# Shaping a minibinder against a UPF0235 protein

A proline, the first of two in a row, sat in a loop at the heart of this site, flanked by a lysine-bearing helix and a second loop rich in basic residues. The target was UPF0235 protein HMPREF9465_00686 from Sutterellaceae, and the binder had 68 residues.

Target sequence: MPANPESPFTNTSWLTTGKNNAPVIAVHAQPGAKRTAVVGVHGDRLKIALASPPVDGKANATLIKYLSKGLGVSKSSVRLLSGDTSREKRIEVVGLSTDDLLEALKKLLSDG

Starting binder: QIYIRPLDANEIYEYMEEVEEVDFDSLSEEEKEVLRKEAAKYKEKYGDEIEGLNFAVNGRLVWFPFSQ

In silico complex, binder last:
């Protein structure tokens, strides 16, 4: 299954630089999964399955914890910029460059 | 005294370091029956939208797919 995680890295339109020069991830969240994981790309968004009921706020907390742990940063470094009640979310990650973030995600997906 | 409810994101992450994940088939018949009843509420509401839900069943984590 890791053979396809490279599809998110072929076109990284889901990753931009925000106003504070910090990376911003455009996410398509998919709650109600057994495990939380990056599962591919949905349009211009990184598709992330979430082991969470489809209830507002709960999916957001799952997403923040998953990314902070996977990227090796504190939870306070991972901020929801938009999409509180939407599957389409924007997540700011402070304390990493865009290149560092890409490398951390590649490692997260290759290790499983 | 079977405590069963779906876990939210915070509960899953807070408890998974200390929570044993078990298969549905390993539950007692009483636990299975209570979980089926509780899960039916969510399957009726969300069954077309999601794959399933994780539940806490007497302090253990159990995945319940809605294809069952």
């Amino acid at each position: 299954m890791p053979a396809n995680p490279e599809s998110p890295f072929t076109n990284t339109s889901w990753l931009t630089t925000g106003k504070n020069n910090a990376p911003v991830i455009a996410v398509h969240a998919q709650p109600g999964a057994k495990r939380t994981a990056v599962v591919g790309v949905h349009g211009d968004r990184l598709k992330i399955a979430l082991a969470s009921p489809p209830v507002d706020g709960k999916a957001n907390a799952t997403l923040i914890k998953y990314l902070s742990k996977g990227l090796g940063v504190s939870k306070s470094s991972v901020r929801l910029l938009s999409g509180d009640t939407s599957r389409e979310k924007r997540i700011e990650v402070v304390g990493l460059s865009t290149d560092d973030l890409l490398e951390a995600l590649k490692k997260l997906l290759s290790d499983g | 005294q079977i405590y069963i409810r779906p876990l939210d994101a915070n509960e899953i992450y807070e408890y998974m370091e200390e929570v044993e994940e078990v298969d549905f088939d390993s539950l007692s018949e009483e636990e299975k029956e209570v979980l089926r009843k509780e899960a039916a509420k969510y399957k009726e509401k969300y069954g077309d939208e999601i794959e399933g839900l994780n539940f806490a069943v007497n302090g253990r984590l159990v995945w319940f797919p809605f294809s069952q």

All structures and all shifts in binding came from computation, and none was checked by experiment.

At the start, the binder's first helix lay against target A51, T62 and K65, while its second strand ran past target G32, K34 and P53. Each round was built on and compared with the baseline, meaning the best design up to that point.

## Round 1: E51->Q/W63->Y

E51->Q/W63->Y, in a binder loop and the third strand respectively, was predicted to be advantageous. Binder Y63 covered target A33 and K34 as tryptophan had, and added a hydrogen bond to the backbone of target G32. Binder Q51 only grazed G32, losing the backbone hydrogen bond that glutamate had made. The tyrosine hydroxyl may have more than compensated, though neither change was tested alone. Both entered the baseline.

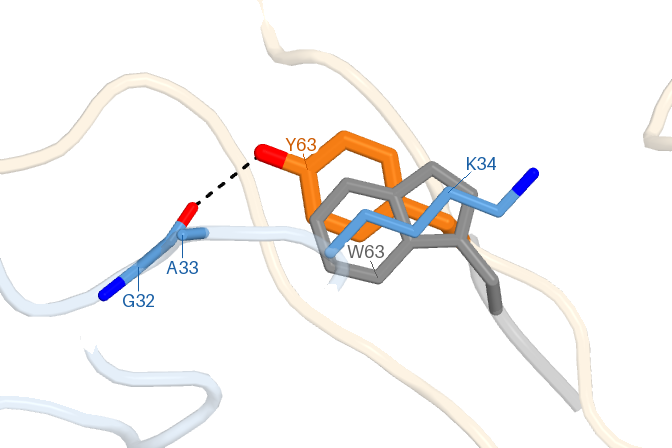
W63->Y beside target G32, A33 and K34, with the old side chain gray, the new one orange and target residues blue. In every panel, a dashed line is a polar contact in that particular model; the text goes by what most predictions agree on, which may be fewer bonds.

## Round 2: Y13->R/Q51->T

With Y13->R/Q51->T, computed binding went down sharply, and the binder could not be placed reliably. Binder Y13, in the first helix, had rested against target K65 and hydrogen-bonded to K69, whereas loop residue Q51 had made little contact. An arginine facing those lysines would plausibly be repelled, although the threonine could also have contributed. The pair was dropped.

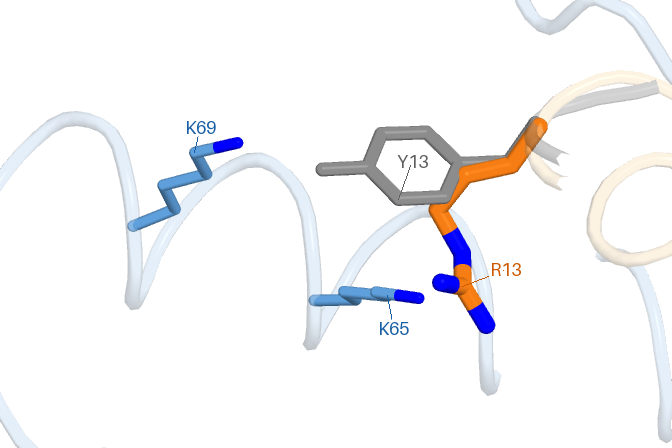
Y13->R near target K65 and K69, with the variant overlaid on the earlier pose.

## Round 3: A9->Y/Y63->W

A9->Y/Y63->W was expected to reduce affinity, and gave no dependable model of the complex. Binder A9, in the first helix, had fitted against target S52 and T62, where a tyrosine might be too bulky. Restoring tryptophan at binder position 63 also removed the hydroxyl available to target G32. Either could have mattered, and neither was kept.

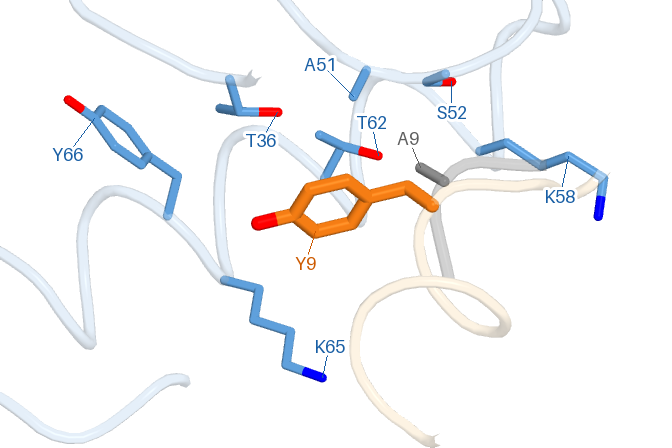
A9->Y among target residues including S52, K58, T62 and K65.

## Round 4: Y46->K/I50->F

Y46->K/I50->F was predicted to be strongly deleterious, leaving the binding mode unresolved. Binder Y46, in the second helix, had leaned on target P54, and loop residue I50 had nestled against target P31, G32 and P54. Lysine would give up a ring that suits a proline surface, and phenylalanine might not fit the space isoleucine filled. The baseline stood.

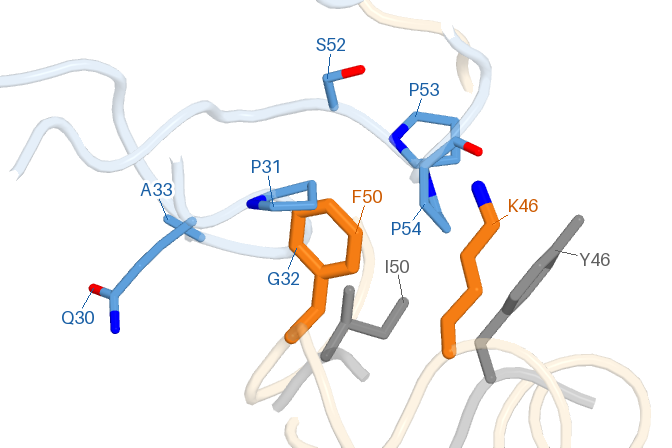
Y46->K/I50->F around target P31, G32 and P54, superimposed on the earlier pose.

## Round 5: L53->V

L53->V, in the binder's second strand, was predicted to destabilize the complex severely. The leucine had lain against target P53, and with valine no trustworthy arrangement emerged. Valine is also hydrophobic, but it is shorter and branches next to the backbone, so reach and shape probably mattered here. Leucine stayed.

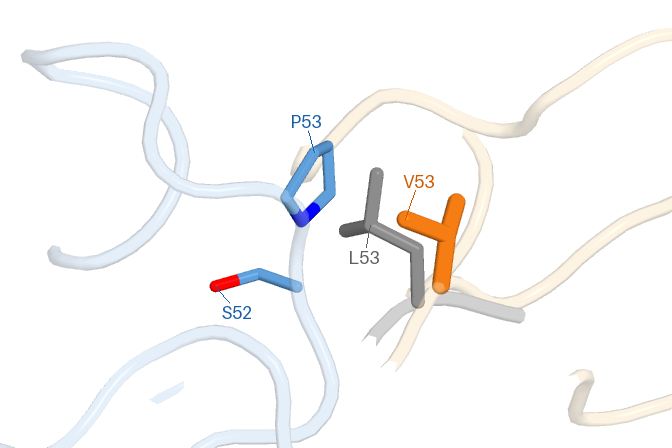
L53->V next to target S52 and P53.

## Round 6: Y13->R/M16->L/E49->D

Computed binding fell steeply with Y13->R/M16->L/E49->D, and the docking became uncertain. In the binder's first helix, Y13 had engaged target K65 and K69, and M16 had lain along target R35. Binder E49, in the second helix, had hydrogen-bonded through its backbone to target R87. The arginine shared with round 2 strengthened the suspicion of charge repulsion without isolating it. All three were discarded.

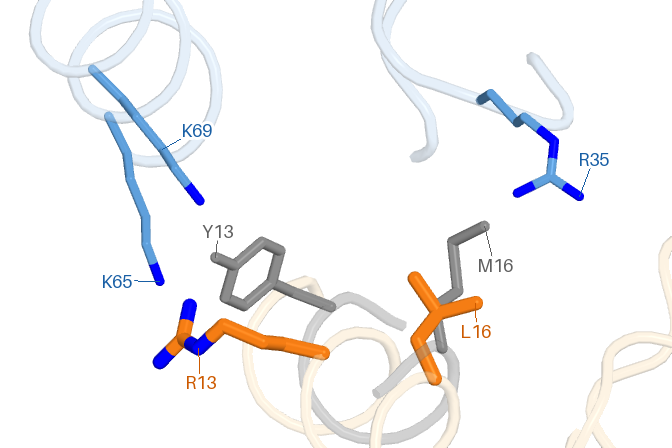
Y13->R/M16->L near target R35, K65 and K69, shown on the earlier pose.

## Round 7: N54->M

N54->M, in the second strand, was predicted to be highly damaging. Binder N54 had hydrogen-bonded to the backbone of target K34, and the methionine variant had no well-defined placement. Methionine's side chain cannot donate a comparable hydrogen bond, which suggested that this stretch of target backbone needed a polar partner. The change was not adopted.

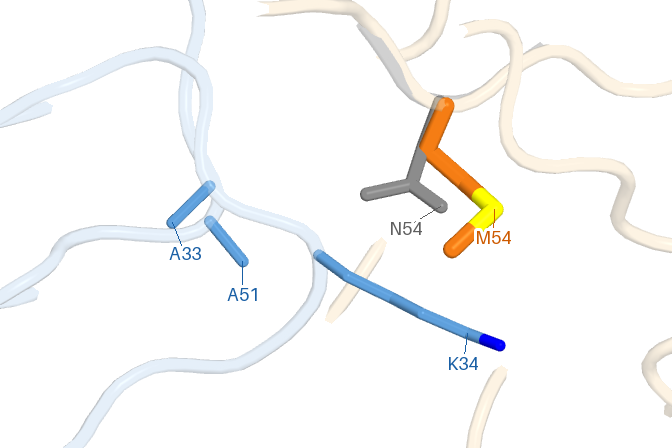
N54->M beside target A33, K34 and A51, laid over the earlier pose.

## Round 8: A9->G/N10->D/N54->H

A9->G/N10->D/N54->H was expected to enhance affinity. In the binder's first helix, G9 only brushed the target, giving up alanine's closer fit with S52 and T62. Binder D10 formed a salt bridge with target K65, where asparagine had merely skimmed T62. Binder H54 preserved the hydrogen bond to the target K34 backbone and added contact with K34 and A51, while binder E21 lost a salt bridge to K34.

Unlike methionine, histidine offers both a hydrogen-bond donor and a ring, which may explain why it was accommodated. The credit could not be divided, and all three were carried forward.

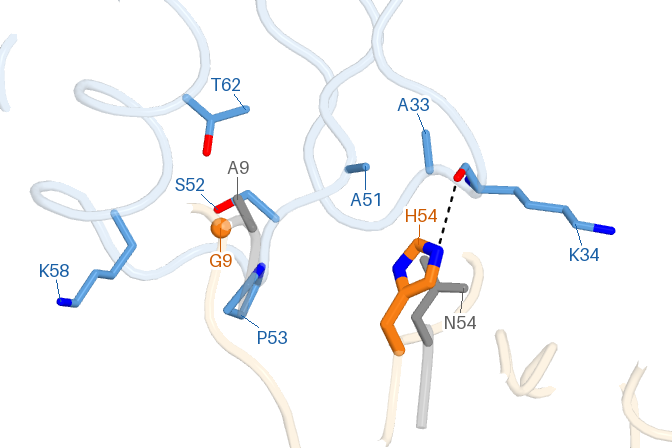
A9->G/N54->H with target residues including K34, A51, S52 and T62.

## Round 9: I12->L/E17->F/L53->Y

I12->L/E17->F/L53->Y was expected to reduce affinity greatly. Binder L12 still met target A51, and binder Y53 still met target P53. However, F17 in the first helix lost glutamate's salt bridge to target K69 and found no lasting replacement. The backbone hydrogen bond between binder G52 and target G32 also disappeared, perhaps because the larger neighboring tyrosine shifted the strand. The set was rejected.

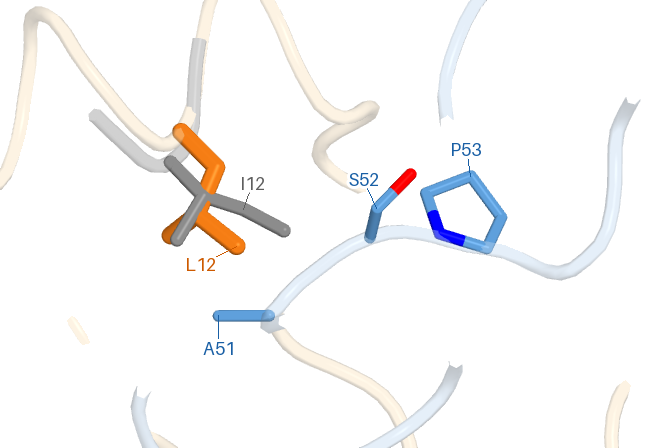
I12->L close to target A51, S52 and P53.

## Round 10: V19->K

Computed binding went up substantially with V19->K. Neither valine nor lysine at this binder loop position touched the target consistently, so the contacts did not explain the gain. Lysine might have suited an exposed loop better or interacted with nearby binder glutamates, but that is conjecture. K19 joined the baseline.

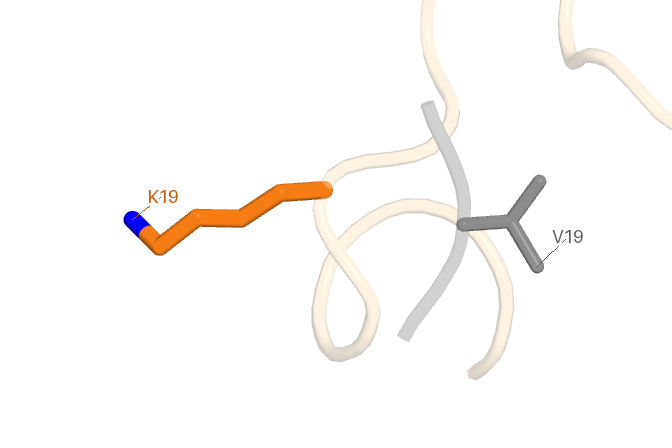
V19->K with the old binder laid onto the new pose and no target residue close enough to draw.

## Round 11: G52->R

G52->R was predicted to be very deleterious, and no convincing complex was obtained. Binder G52, in the second strand, had shared a backbone-to-backbone hydrogen bond with target G32. Such a close approach probably left little room for a side chain, particularly a long, positive one near target K34 and R35. Glycine was retained.

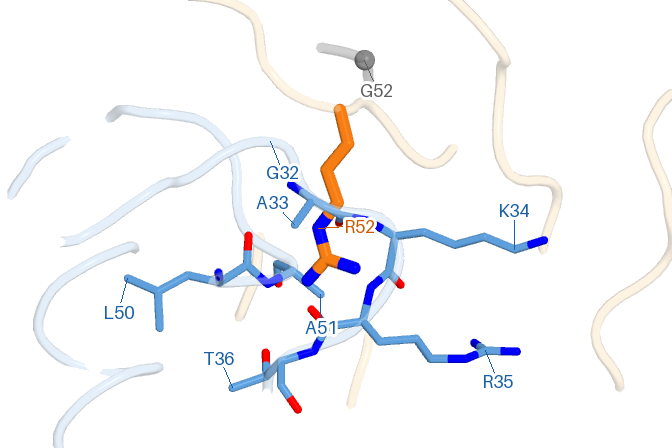
G52->R against target G32, A33, K34 and R35, overlaid on the earlier pose.

## Round 12: E49->Q

E49->Q, in the binder's second helix, was predicted to be neutral. The hydrogen bond to target R87 persisted, as might be expected of one made by the binder's backbone. The negative charge therefore seemed dispensable despite the nearby arginine. With no clear gain, the baseline kept glutamate.

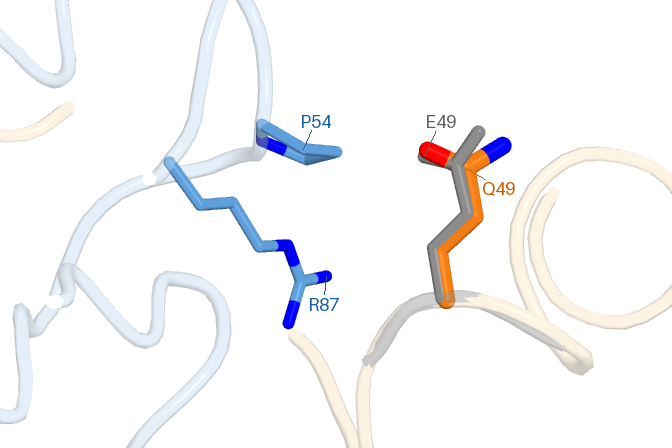
E49->Q near target P54 and R87.

## Round 13: P6->M/E49->L

P6->M/E49->L was predicted to stabilize the complex. Binder M6, in the first strand, reached target P53, whereas the original proline had made no sustained contact. Binder L49 maintained the backbone hydrogen bond to target R87, just as glutamine had. Extra hydrophobic cover for P53 was a plausible source of the gain, but a contribution from leucine could not be excluded. Both were kept.

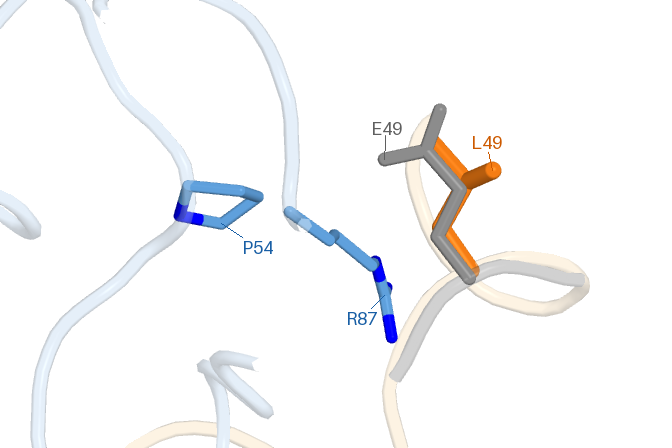
E49->L alongside target P54 and R87.

## Round 14: D8->I

D8->I, in the loop before the binder's first helix, was predicted to be severely damaging. Aspartate had touched target P53 and K58 and formed a salt bridge with K58, while isoleucine held only the P53 contact. Binder Y13 also lost its hydrogen bond to target K69 and picked up contact with T62. Added hydrophobicity apparently could not replace the charge pairing, so D8 remained.

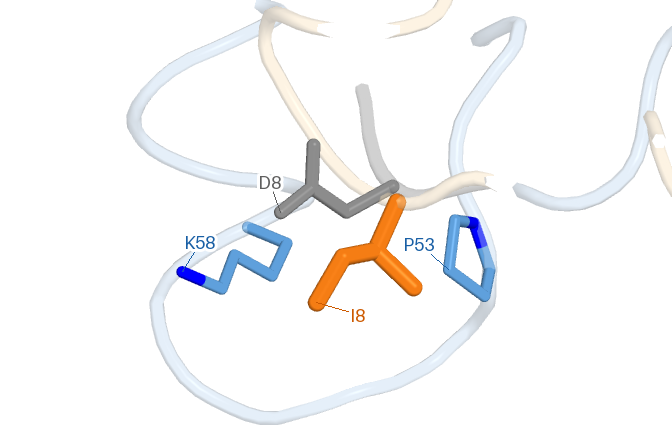
D8->I facing target P53 and K58.

## Round 15: M6->Q/L7->F

For M6->Q/L7->F, computed binding dropped by a large margin. Binder Q6 had only slight contact with target P53, and loop residue F7 remained as peripheral as leucine. Elsewhere, binder D8 left P53, and the hydrogen bonds from binder Y13 to target K69 and binder G52 to target G32 were lost.

Binder Y13 gained contacts with target T36 and Y66, and binder E14 paired with target K65. This suggested a shifted binder whose new contacts did not make up for the old. Neither change was retained.

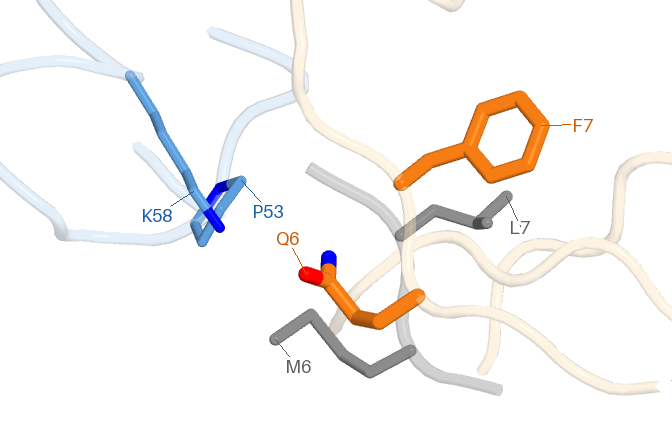
M6->Q/L7->F by target P53 and K58.

## Round 16: G52->D

G52->D was predicted to destabilize the complex drastically, with the binder's position left in doubt. The residue replaced was again the glycine whose backbone bonded to target G32. Since both acidic and basic replacements fared badly, crowding or backbone geometry was a likelier explanation than the sign of the charge. The baseline was unchanged.

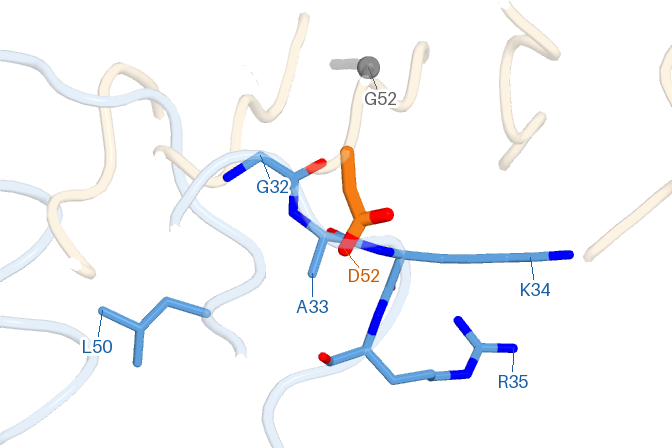
G52->D near target G32, A33, K34 and R35, superimposed on the earlier pose.

## Round 17: D8->V/M16->W

D8->V/M16->W was expected to weaken affinity considerably and yielded no reliable docking. Valine removed the binder carboxylate that had paired with target K58, echoing round 14. Tryptophan put a bulky ring where binder M16 had lain against target R35. The lost charge might have sufficed, so tryptophan's own effect remained unknown. Both were set aside.

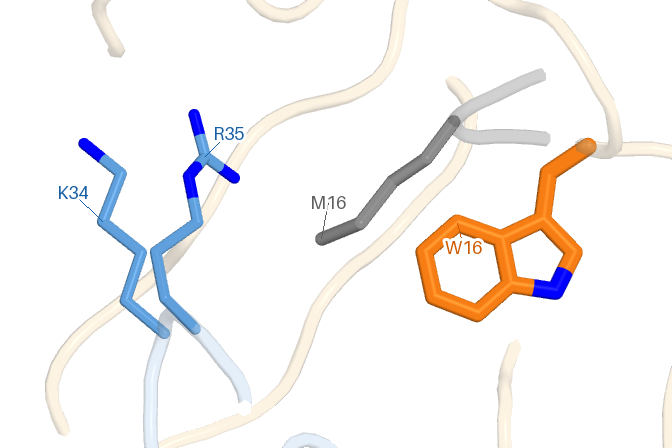
M16->W beside target K34 and R35, shown on the earlier pose.

## The final design and what the target favored

The best design was the one from round 13, carrying P6->M/A9->G/N10->D/V19->K/E49->L/E51->Q/N54->H/W63->Y. Its interface was modelled with confidence, and its predicted binding was far better than that of the starting binder.

Final binder: QIYIRMLDGDEIYEYMEEKEEVDFDSLSEEEKEVLRKEAAKYKEKYGDLIQGLHFAVNGRLVYFPFSQ

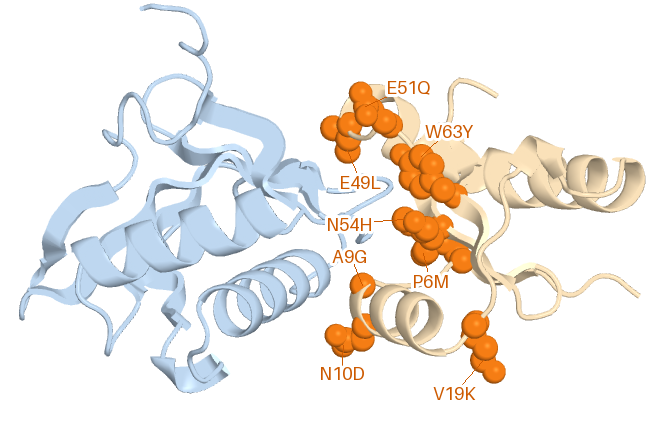
The whole final complex, with the target pale blue, the binder pale orange and side chains that differ from the start as orange spheres.

The predictions favored nonpolar cover for the target's prolines, with binder M6 and L53 on P53, Y46 on P54, and I50 across P31 and P54. Binder I12 covered neighboring target A51. Along the target's G32 to K34 backbone, they favored glycine at binder position 52 and rings able to hydrogen-bond at H54 and Y63.

Around the basic rim, the models favored acidic or hydrogen-bonding partners. Binder D8 paired with target K58, E21 with R35 and D23 with K34, while binder Y13 engaged K65 and K69 and M16 lay along R35. Binder position 49 contributed through its backbone and accepted varied side chains, and lysine was preferred to valine at 19, away from the interface.

The clearest things to avoid, each predicted to be damaging alone, were a charged side chain at binder position 52, valine at 53, methionine at 54 and isoleucine in place of the acid at 8. Arginine at 13, tyrosine at 9 and the lysine and phenylalanine pair at 46 and 50 also looked unfavorable, though none of those changes was tested by itself.